User: The target is an alpha/beta hydrolase from Lactobacillaceae (the sequence may be one domain of it), and the binder is a 66-residue minibinder.
Target sequence: MNKNQRPVLYVHGFRGGDYTTEKMVKSGLNYTGKTEFLKALINWRGRITYEGTWTQDEHPIIQVVFQNKWVGENQIAHWLTRLIFDLRNKYQFTEYDAIGHSLGAVSLVIANLFEKHHAYLPKMNHLVLIAGPFNGILGLNDLPNINRFTSSGKPAFMSPTYFRIYMNRNNISTSLSVLNIYGNVGDYSNSDKYVSVTSAKSISYILAARVKEFIDFPVDGSKAEHSLLHNDSDILQKINLFIYAPHASDFS
Starting binder sequence: GSPFKSDEDFDEYYSKTFDKEFEFTEELLELRKAEFLKTAEAGEVTDKEYKAFMDFYDKKKKAFNS

A model of the two together, with the target as the first chain:
């Protein structure tokens, strides 16, 4: 008989580390009245080691750290899926929540596409996407840098990664609840300085009509900058309410 | 328990099922072109955007054939 825990994974992005998600993890610990969490260290070859504690409450907190700073979203998604597989072998859970920053957000959506292929893998329940470059990063697209929405909400150009998510959209979990957070610093770029509003918001075209719940949460001002957004106290409260606050089903 | 014998068994399953689908390939380029052309046929791209995509496509197609 499966134990009824729903762990929460915190996933940093490209060239990040434990420092990237540290404030988010601390805020989750404070919100749930805990001091202990599990750190999952994934080395440069994808081998997993653990530090800390899988707690016995409803929401064990897992901070995911990729020691290889040069991996892309596809490799990160593979390693995330292996991590969930490894945790499932150790702990009896059928659902989990995840919070991803930047490339970590993209990788979590890709991981969700795979989960539909195997019943043994636990399913994402609540997913927070922060500053995800779903349709490219400023200056790093393989097309001319045009991040325009058509009248239907479809991006005028689809990056290779965006297109692959789009092509596989029927694999996205219909029971998923999504909070999509993105920033505009208020300069000429309409971006968080690295990821445009249109790139981060573009995932809505794929997910919003398919998932159980999809919430866009735009953030403006200097606090919306790519490396600051996920550390802002108001944003941390929004995340913690979305993940940890009681849901109507929790009172059954 | 686990339906897989080892981490290597899981990695093989993942790779066969999913991993290589996300490599940039000539097939992916053709599918992206087909989707772009549907958007263009719906009247939802400008002439400038159409030219930009076709120039990009021609360059990438040439690179695969080199």
Nothing here is measured: the structures are computed, and every effect on binding comes from a structure prediction model's scoring of the interface. The first variant carries three swaps in the binder: Glu21Gln near the end of helix 1, Phe24Tyr in the loop after it, and Leu28Asp in helix 2. How does it fare?

Expert: Its predicted affinity increases, so all three swaps are carried forward. Leu28 packs on the target's Phe163 and Arg164; Asp28 keeps both contacts and adds a salt bridge with Arg164. Tyr24 still touches Pro160, as Phe24 does, and now reaches Phe163 and Arg164 too. At 21, the binder's backbone hydrogen-bonds to Arg164 before and after. An acid facing Arg164 is a likely part of the gain, but the three swaps aren't separated.

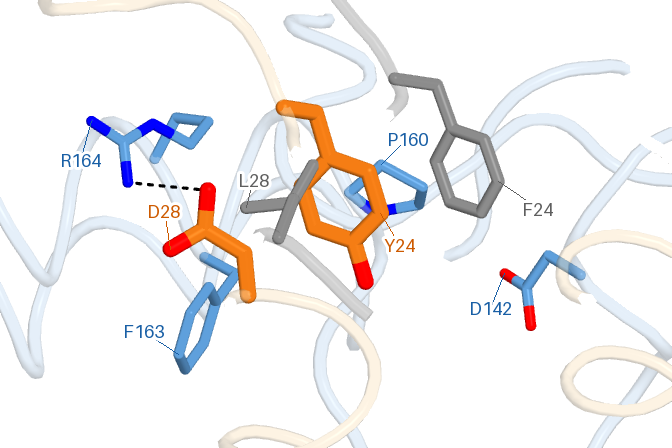
Binder swaps Leu28Asp and Phe24Tyr beside target residues Asp142, Pro160, Phe163 and Arg164, with old side chains gray, new ones orange and the target's blue. Dashes in these pictures mark polar contacts in a single prediction; the text goes by what most predictions agree on, which may be fewer bonds.

User: Next, on the best design so far, come Asp19Asn in helix 1 and Glu49Leu in helix 3. What happens?

Expert: The modelled interface improves by a large margin, and both swaps are kept. Glu49 packs on the target's Ile146, Asn147 and Ala156, and its side chain forms a salt bridge with Arg148 and a hydrogen bond to that residue's backbone. Leu49 gives up the polar links and packs on Ile146 and Arg148. Position 19 has almost no target contact either way, so Leu49 probably matters more, perhaps because a greasy side chain suits Ile146. Still, the contacts alone don't account for so large a gain.

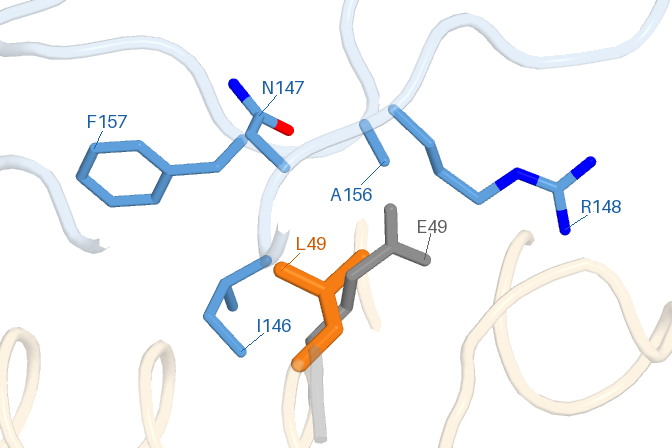
Binder swap Glu49Leu near target residues Ile146, Asn147, Arg148, Ala156 and Phe157.

User: What if position 21 goes back to its original residue, Gln21Glu, together with Asp28Asn?

Expert: This variant scores far below the best design so far, which stays as it is. Asn28 still packs on the target's Phe163 but has no salt bridge with Arg164. At 21, the binder's backbone hydrogen bonds to Arg164 and Asn168 disappear, leaving Glu21 with only slight contact with His117, Asn168 and Asn171. Losing the charge pair with Arg164 is a plausible cause, though the two swaps can't be told apart.

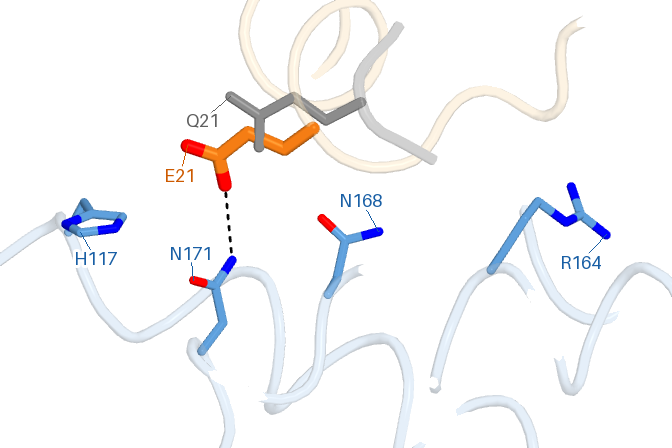
Binder swap Gln21Glu near target residues His117, Arg164, Asn168 and Asn171.

User: Helix 1 again: Asp7Tyr near its start and Phe18Ile further along. Does the pair help?

Expert: No, predicted binding is reduced, and neither swap is kept. Asp7 forms a salt bridge with the target's Arg82; Tyr7 instead packs on Phe85 and Asp86 and hydrogen-bonds to Asp86. Phe18 packs on Ile110, Leu113 and Phe114, whereas Ile18 touches only Phe114. The smaller, non-aromatic side chain may fill that greasy patch less well, but the lost salt bridge could contribute too.

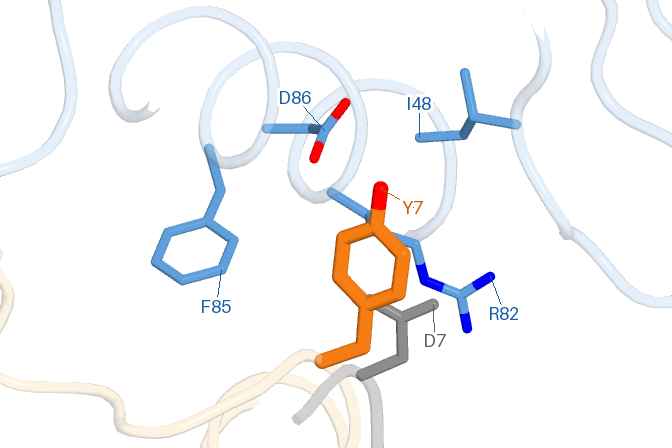
Binder swap Asp7Tyr near target residues Ile48, Arg82, Phe85 and Asp86.

User: Now three at once: Asp11Leu in helix 1, Glu44Tyr in the loop between helices 2 and 3, and Lys60Phe in helix 3.

Expert: The variant is much less likely to bind, by the model, and the best design so far stands. The prediction doesn't place it reliably on the target, so there are no new contacts to compare. In the best design so far, Asp11 has a salt bridge with the target's Arg82 and a hydrogen bond to His78, while Glu44 hydrogen-bonds to Ser151. Lys60 has only slight contact with Pro160. Leu11 can't form a salt bridge with Arg82, which may hurt, but the blame can't be divided.

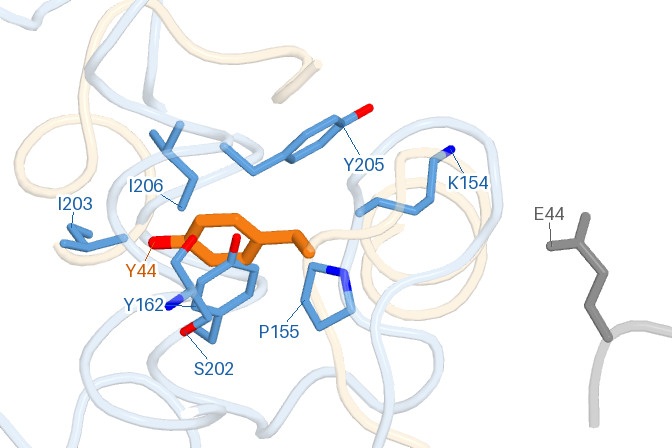
Binder swap Glu44Tyr, with the variant laid onto the earlier design's pose, near target residues Lys154, Pro155, Tyr162, Ser202, Ile203, Tyr205 and Ile206.

User: How about Phe18Ile again, this time with Glu44Trp?

Expert: The modelled interface deteriorates sharply, so both swaps are dropped. Ile18 again keeps only Phe114 of the three target residues that Phe18 touches. Glu44 offers a backbone hydrogen bond to Arg148 and side-chain hydrogen bonds to Ser151. Trp44 packs on Arg148, Thr150 and Ser151 but makes none of those bonds. Bulk seems a poor substitute for an acid's hydrogen bonding here, although Ile18 may share the cost.

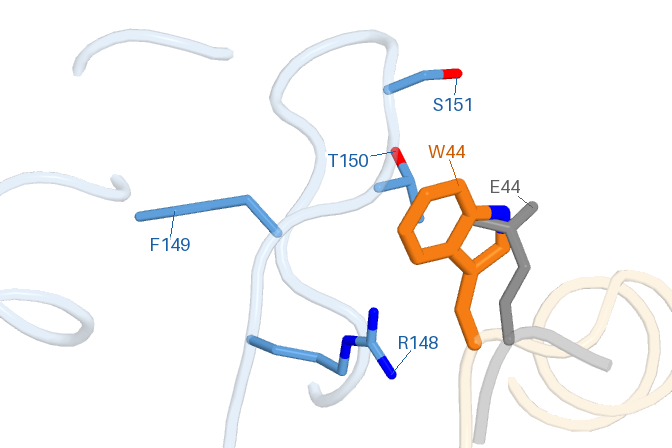
Binder swap Glu44Trp near target residues Arg148, Phe149, Thr150 and Ser151.

User: And Tyr13Lys and Phe22Tyr in helix 1, with Leu49Arg in helix 3?

Expert: Predicted affinity decreases strongly, and nothing is carried forward. Again the variant has no trustworthy placement, so only the earlier contacts can be read. Tyr13 packs on the target's Phe114 and His118, Phe22 sits among Asn74, Ile110, Leu113, Arg164 and Ile165, and Leu49 packs on Ile146 and Arg148. Arg49 would bring a positive charge near Arg148, one possible problem among three swaps.

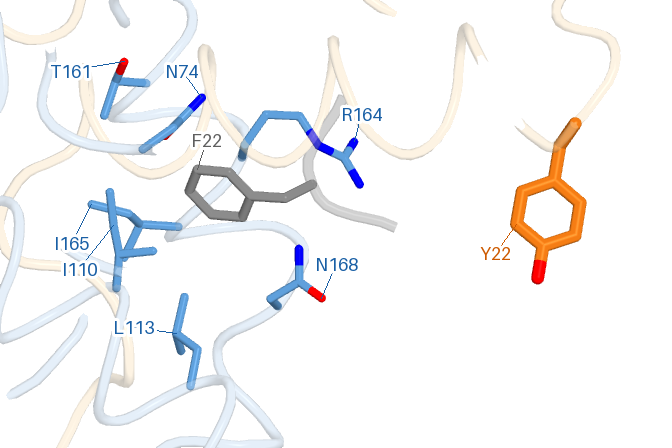
Binder swap Phe22Tyr, with the variant laid onto the earlier design's pose, near target residues Asn74, Ile110, Leu113, Thr161, Arg164, Ile165 and Asn168.

User: Try Tyr14Lys with Phe18His, then, both in helix 1.

Expert: That variant falls far below the best design so far, which is unchanged. Tyr14 packs on the target's His78, Thr81 and Phe114; Lys14 keeps only Thr81. His18 holds on to Phe114 but loses Ile110 and Leu113. Nearby, Asp11 also loses its contacts with His78. More polar side chains are probably a poor match for this largely greasy surface, though the pair doesn't show which swap costs more.

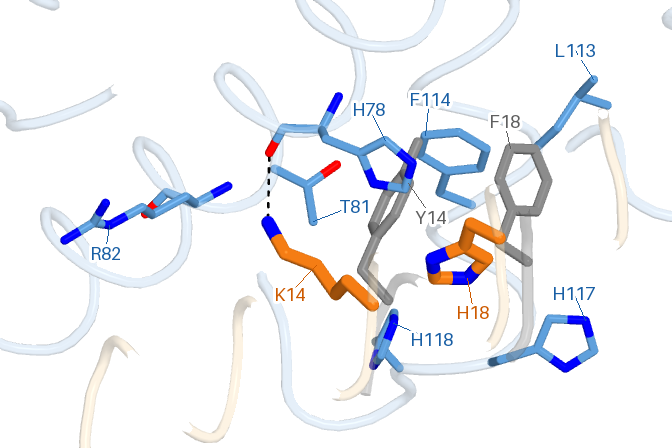
Binder swaps Tyr14Lys and Phe18His near target residues His78, Thr81, Arg82, Leu113, Phe114, His117 and His118.

User: What do Asp9Glu in helix 1 and Arg32Gln in helix 2 do?

Expert: Predicted binding is improved, and both swaps join the best design so far. Position 9 has no steady target contact before or after. Arg32 hydrogen-bonds to the backbone of the target's Ala156 and packs on Met158 and Phe163; Gln32 hydrogen-bonds to the backbone of Met158 and still packs on Phe163. Leu49 also gains contact with Phe157. One hydrogen bond replaces another, so the contacts don't clearly explain the gain.

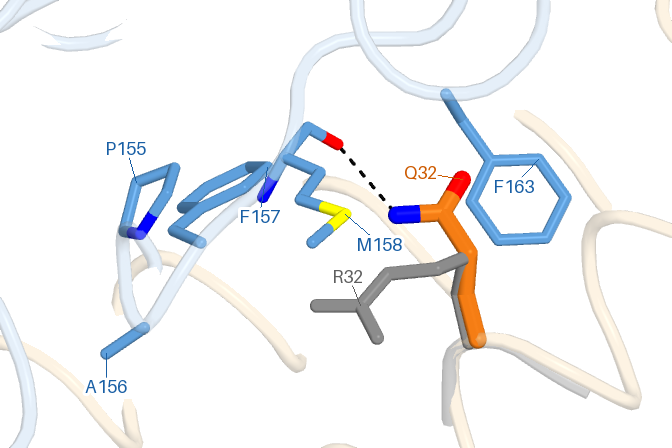
Binder swap Arg32Gln near target residues Pro155, Ala156, Phe157, Met158 and Phe163.

User: Two loop positions next: Glu23Phe and Glu44Phe.

Expert: The variant is less likely to bind, by the model, so both glutamates stay. Phe23 loses the binder's backbone hydrogen bond to the target's Arg164 and has only slight contact with Asn74 and Arg164. Phe44 packs on Thr150 and Ser151 but lacks Glu44's hydrogen bonds to Arg148 and Ser151. Phe has no polar group in its side chain to replace the bonds to Ser151, a likely but unseparated part of the loss.

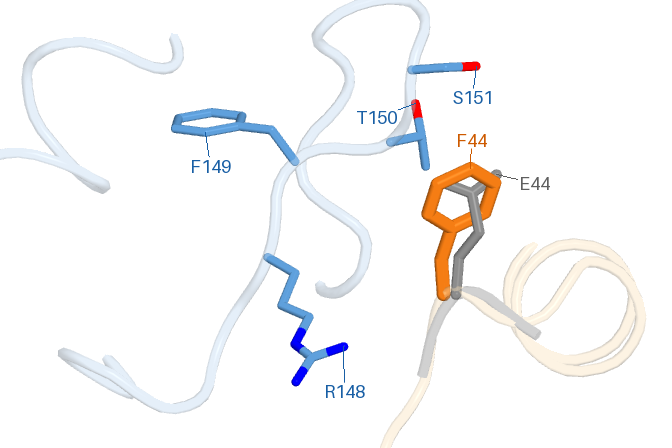
Binder swap Glu44Phe near target residues Arg148, Phe149, Thr150 and Ser151.

User: Would greasier side chains in helix 2, Asp28Phe and Gln32Met, change the picture?

Expert: They score below the best design so far, and neither is kept. Phe28 packs more widely, on the target's Pro160, Phe163, Arg164 and Met167, but has no salt bridge with Arg164. Met32 packs on Ser159, Pro160 and Phe163 but loses the hydrogen bond to Met158's backbone. The extra greasy contact apparently doesn't repay the lost polar links.

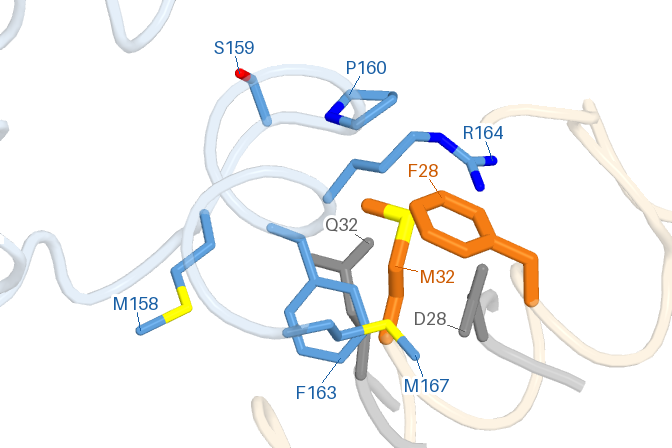
Binder swaps Asp28Phe and Gln32Met near target residues Met158, Ser159, Pro160, Phe163, Arg164 and Met167.

User: Consider Glu44Ala in the loop with Phe56His in helix 3.

Expert: Predicted binding is greatly reduced, so the best design so far keeps Glu44 and Phe56. Ala44 is left with a faint contact with the target's Arg148, without the hydrogen bonds or the packing on Thr150. His56 still packs on Phe157 and Pro160, as Phe56 does. The visible losses are at 44, where Ala is small and has no polar side chain, but a cost from His56 can't be excluded.

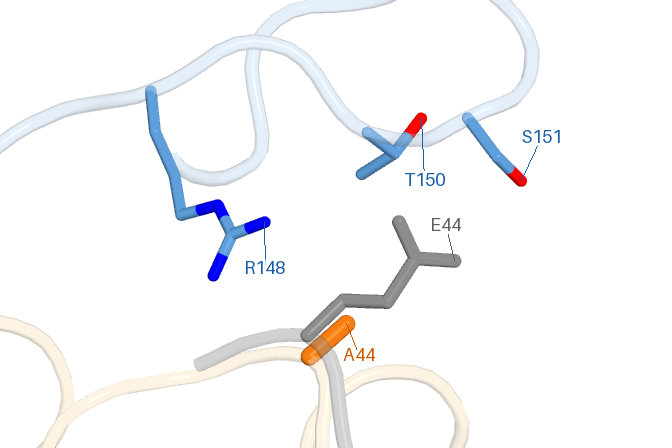
Binder swap Glu44Ala near target residues Arg148, Thr150 and Ser151.

User: Helix 1 once more, with three swaps: Tyr13Thr, Tyr14Gly and Phe18Tyr.

Expert: The modelled interface deteriorates badly, and all three are rejected. Thr13 and Gly14 have no steady target contact, where Tyr13 packs on Phe114 and His118, and Tyr14 on His78, Thr81 and Phe114. Tyr18 keeps Phe114 but loses Ile110 and Leu113. Removing two aromatic side chains probably strips away much of the packing, though the share due to Tyr18 is unknown.

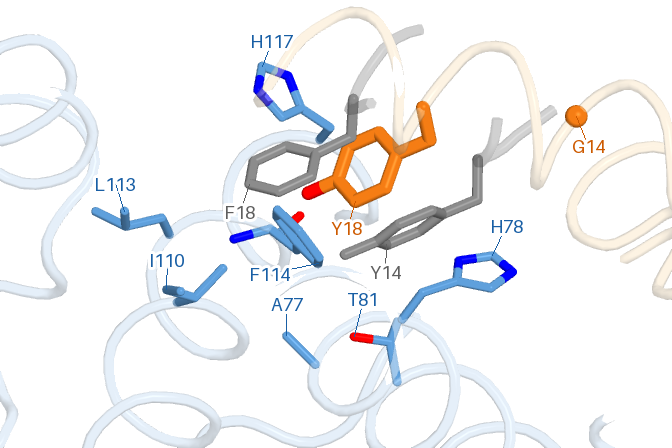
Binder swaps Phe18Tyr and Tyr14Gly near target residues Ala77, His78, Thr81, Ile110, Leu113, Phe114 and His117.

User: What about Ser2Ala in the opening loop and Asp7Glu at the start of helix 1?

Expert: Predicted binding is essentially unchanged, and the best design so far is left alone. Ala2 packs on the target's Phe85 just as Ser2 does. Glu7 still packs on Arg82 and still sits near the like-charged Asp86, but the salt bridge with Arg82 is no longer seen. Keeping the negative charge near Arg82 may be enough here.

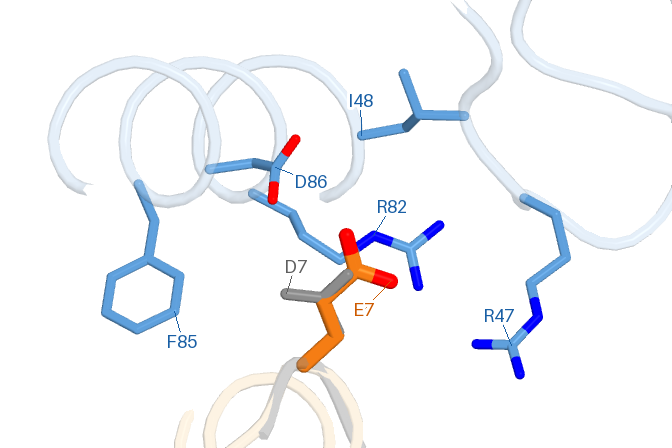
Binder swap Asp7Glu near target residues Arg47, Ile48, Arg82, Phe85 and Asp86.

User: Does a larger aromatic work at 22? The variant is Phe22Trp with Phe56Met.

Expert: It is far less likely to bind, by the model, and both Phe residues remain. Trp22 keeps most of Phe22's contacts, including Ile110, Leu113 and Ile165, and gains a hydrogen bond to the target's Asn74. Met56 still packs on Phe157 and Pro160. Meanwhile, Tyr24 and Asp28 lose their packing on Phe163. Trp's extra size may disturb the fit, but these contacts don't really explain so large a drop.

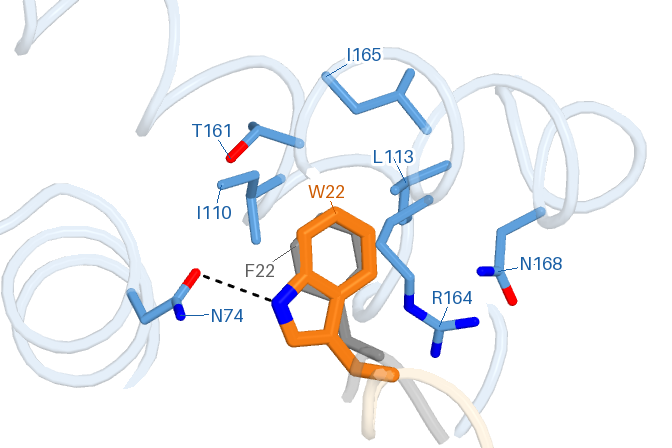
Binder swap Phe22Trp near target residues Asn74, Ile110, Leu113, Thr161, Arg164, Ile165 and Asn168.

User: And Gln32Phe in helix 2 with Glu44Tyr in the loop?

Expert: Predicted affinity decreases by a large amount, so neither swap is adopted. Phe32 packs on the target's Met158 and Phe163 but loses the hydrogen bond to Met158's backbone. Tyr44 keeps much of Glu44's role, including a hydrogen bond to Ser151's backbone, but not the one to Ser151's side chain. Phe36 and Phe56 also lose contacts, with Ala156 and Phe157 respectively. Lost polar links may contribute, without showing which swap matters more.

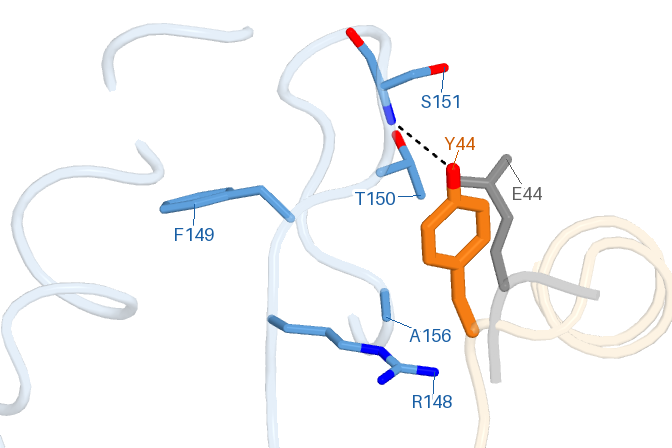
Binder swap Glu44Tyr near target residues Arg148, Phe149, Thr150, Ser151 and Ala156.

User: Which design comes out on top overall, and what does this target want from a binder?

Expert: The best overall carries Asp9Glu, Asp19Asn, Glu21Gln, Phe24Tyr, Leu28Asp, Arg32Gln and Glu49Leu, and its modelled interface scores far above the starting design's.
Best binder sequence: GSPFKSDEEFDEYYSKTFNKQFEYTEEDLELQKAEFLKTAEAGEVTDKLYKAFMDFYDKKKKAFNS

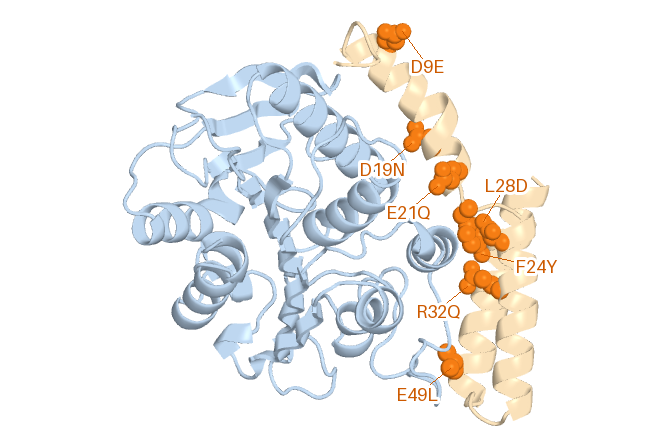
The whole modelled complex, target pale blue and binder pale orange, with the side chains that differ from the start as orange spheres.

User: What should a designer take from this?

Expert: The predictions favor an aromatic face on helix 1. Tyr13, Tyr14, Phe18 and Phe22 cover the target's greasy patch around Ile110, Leu113 and Phe114. At 18, Ile, His and Tyr all appear in lower-scoring variants and all lose contact with Ile110 and Leu113. At 22, neither Tyr nor Trp appears in a variant that improves on Phe.

Around that patch, charge and polarity matter. Acids at 7 and 11 suit the target's Arg82, and at 7 Glu does about as well as Asp. Asp28 suits Arg164, while Asn and Phe there both come with losses. Gln32, bonded to Met158's backbone, is favored over Arg, Met or Phe, always in combination with other swaps. Glu44 is the loop residue to keep: Ala, Phe, Trp and Tyr all come with lower scores, even when they still pack on Thr150.

On helix 3, Leu49 is favored beside Ile146 and Arg148, and Arg there belongs to a failing variant. Phe56 is best left alone, though its replacements are tested only alongside other swaps.

So the predictions advise against trading acids near the target's arginines for greasy side chains, putting polar or small residues into the aromatic face, or assuming that more packing makes up for a lost hydrogen bond or salt bridge. Because nearly every swap is tested in company, these are preferences for whole combinations more than proven effects of single residues.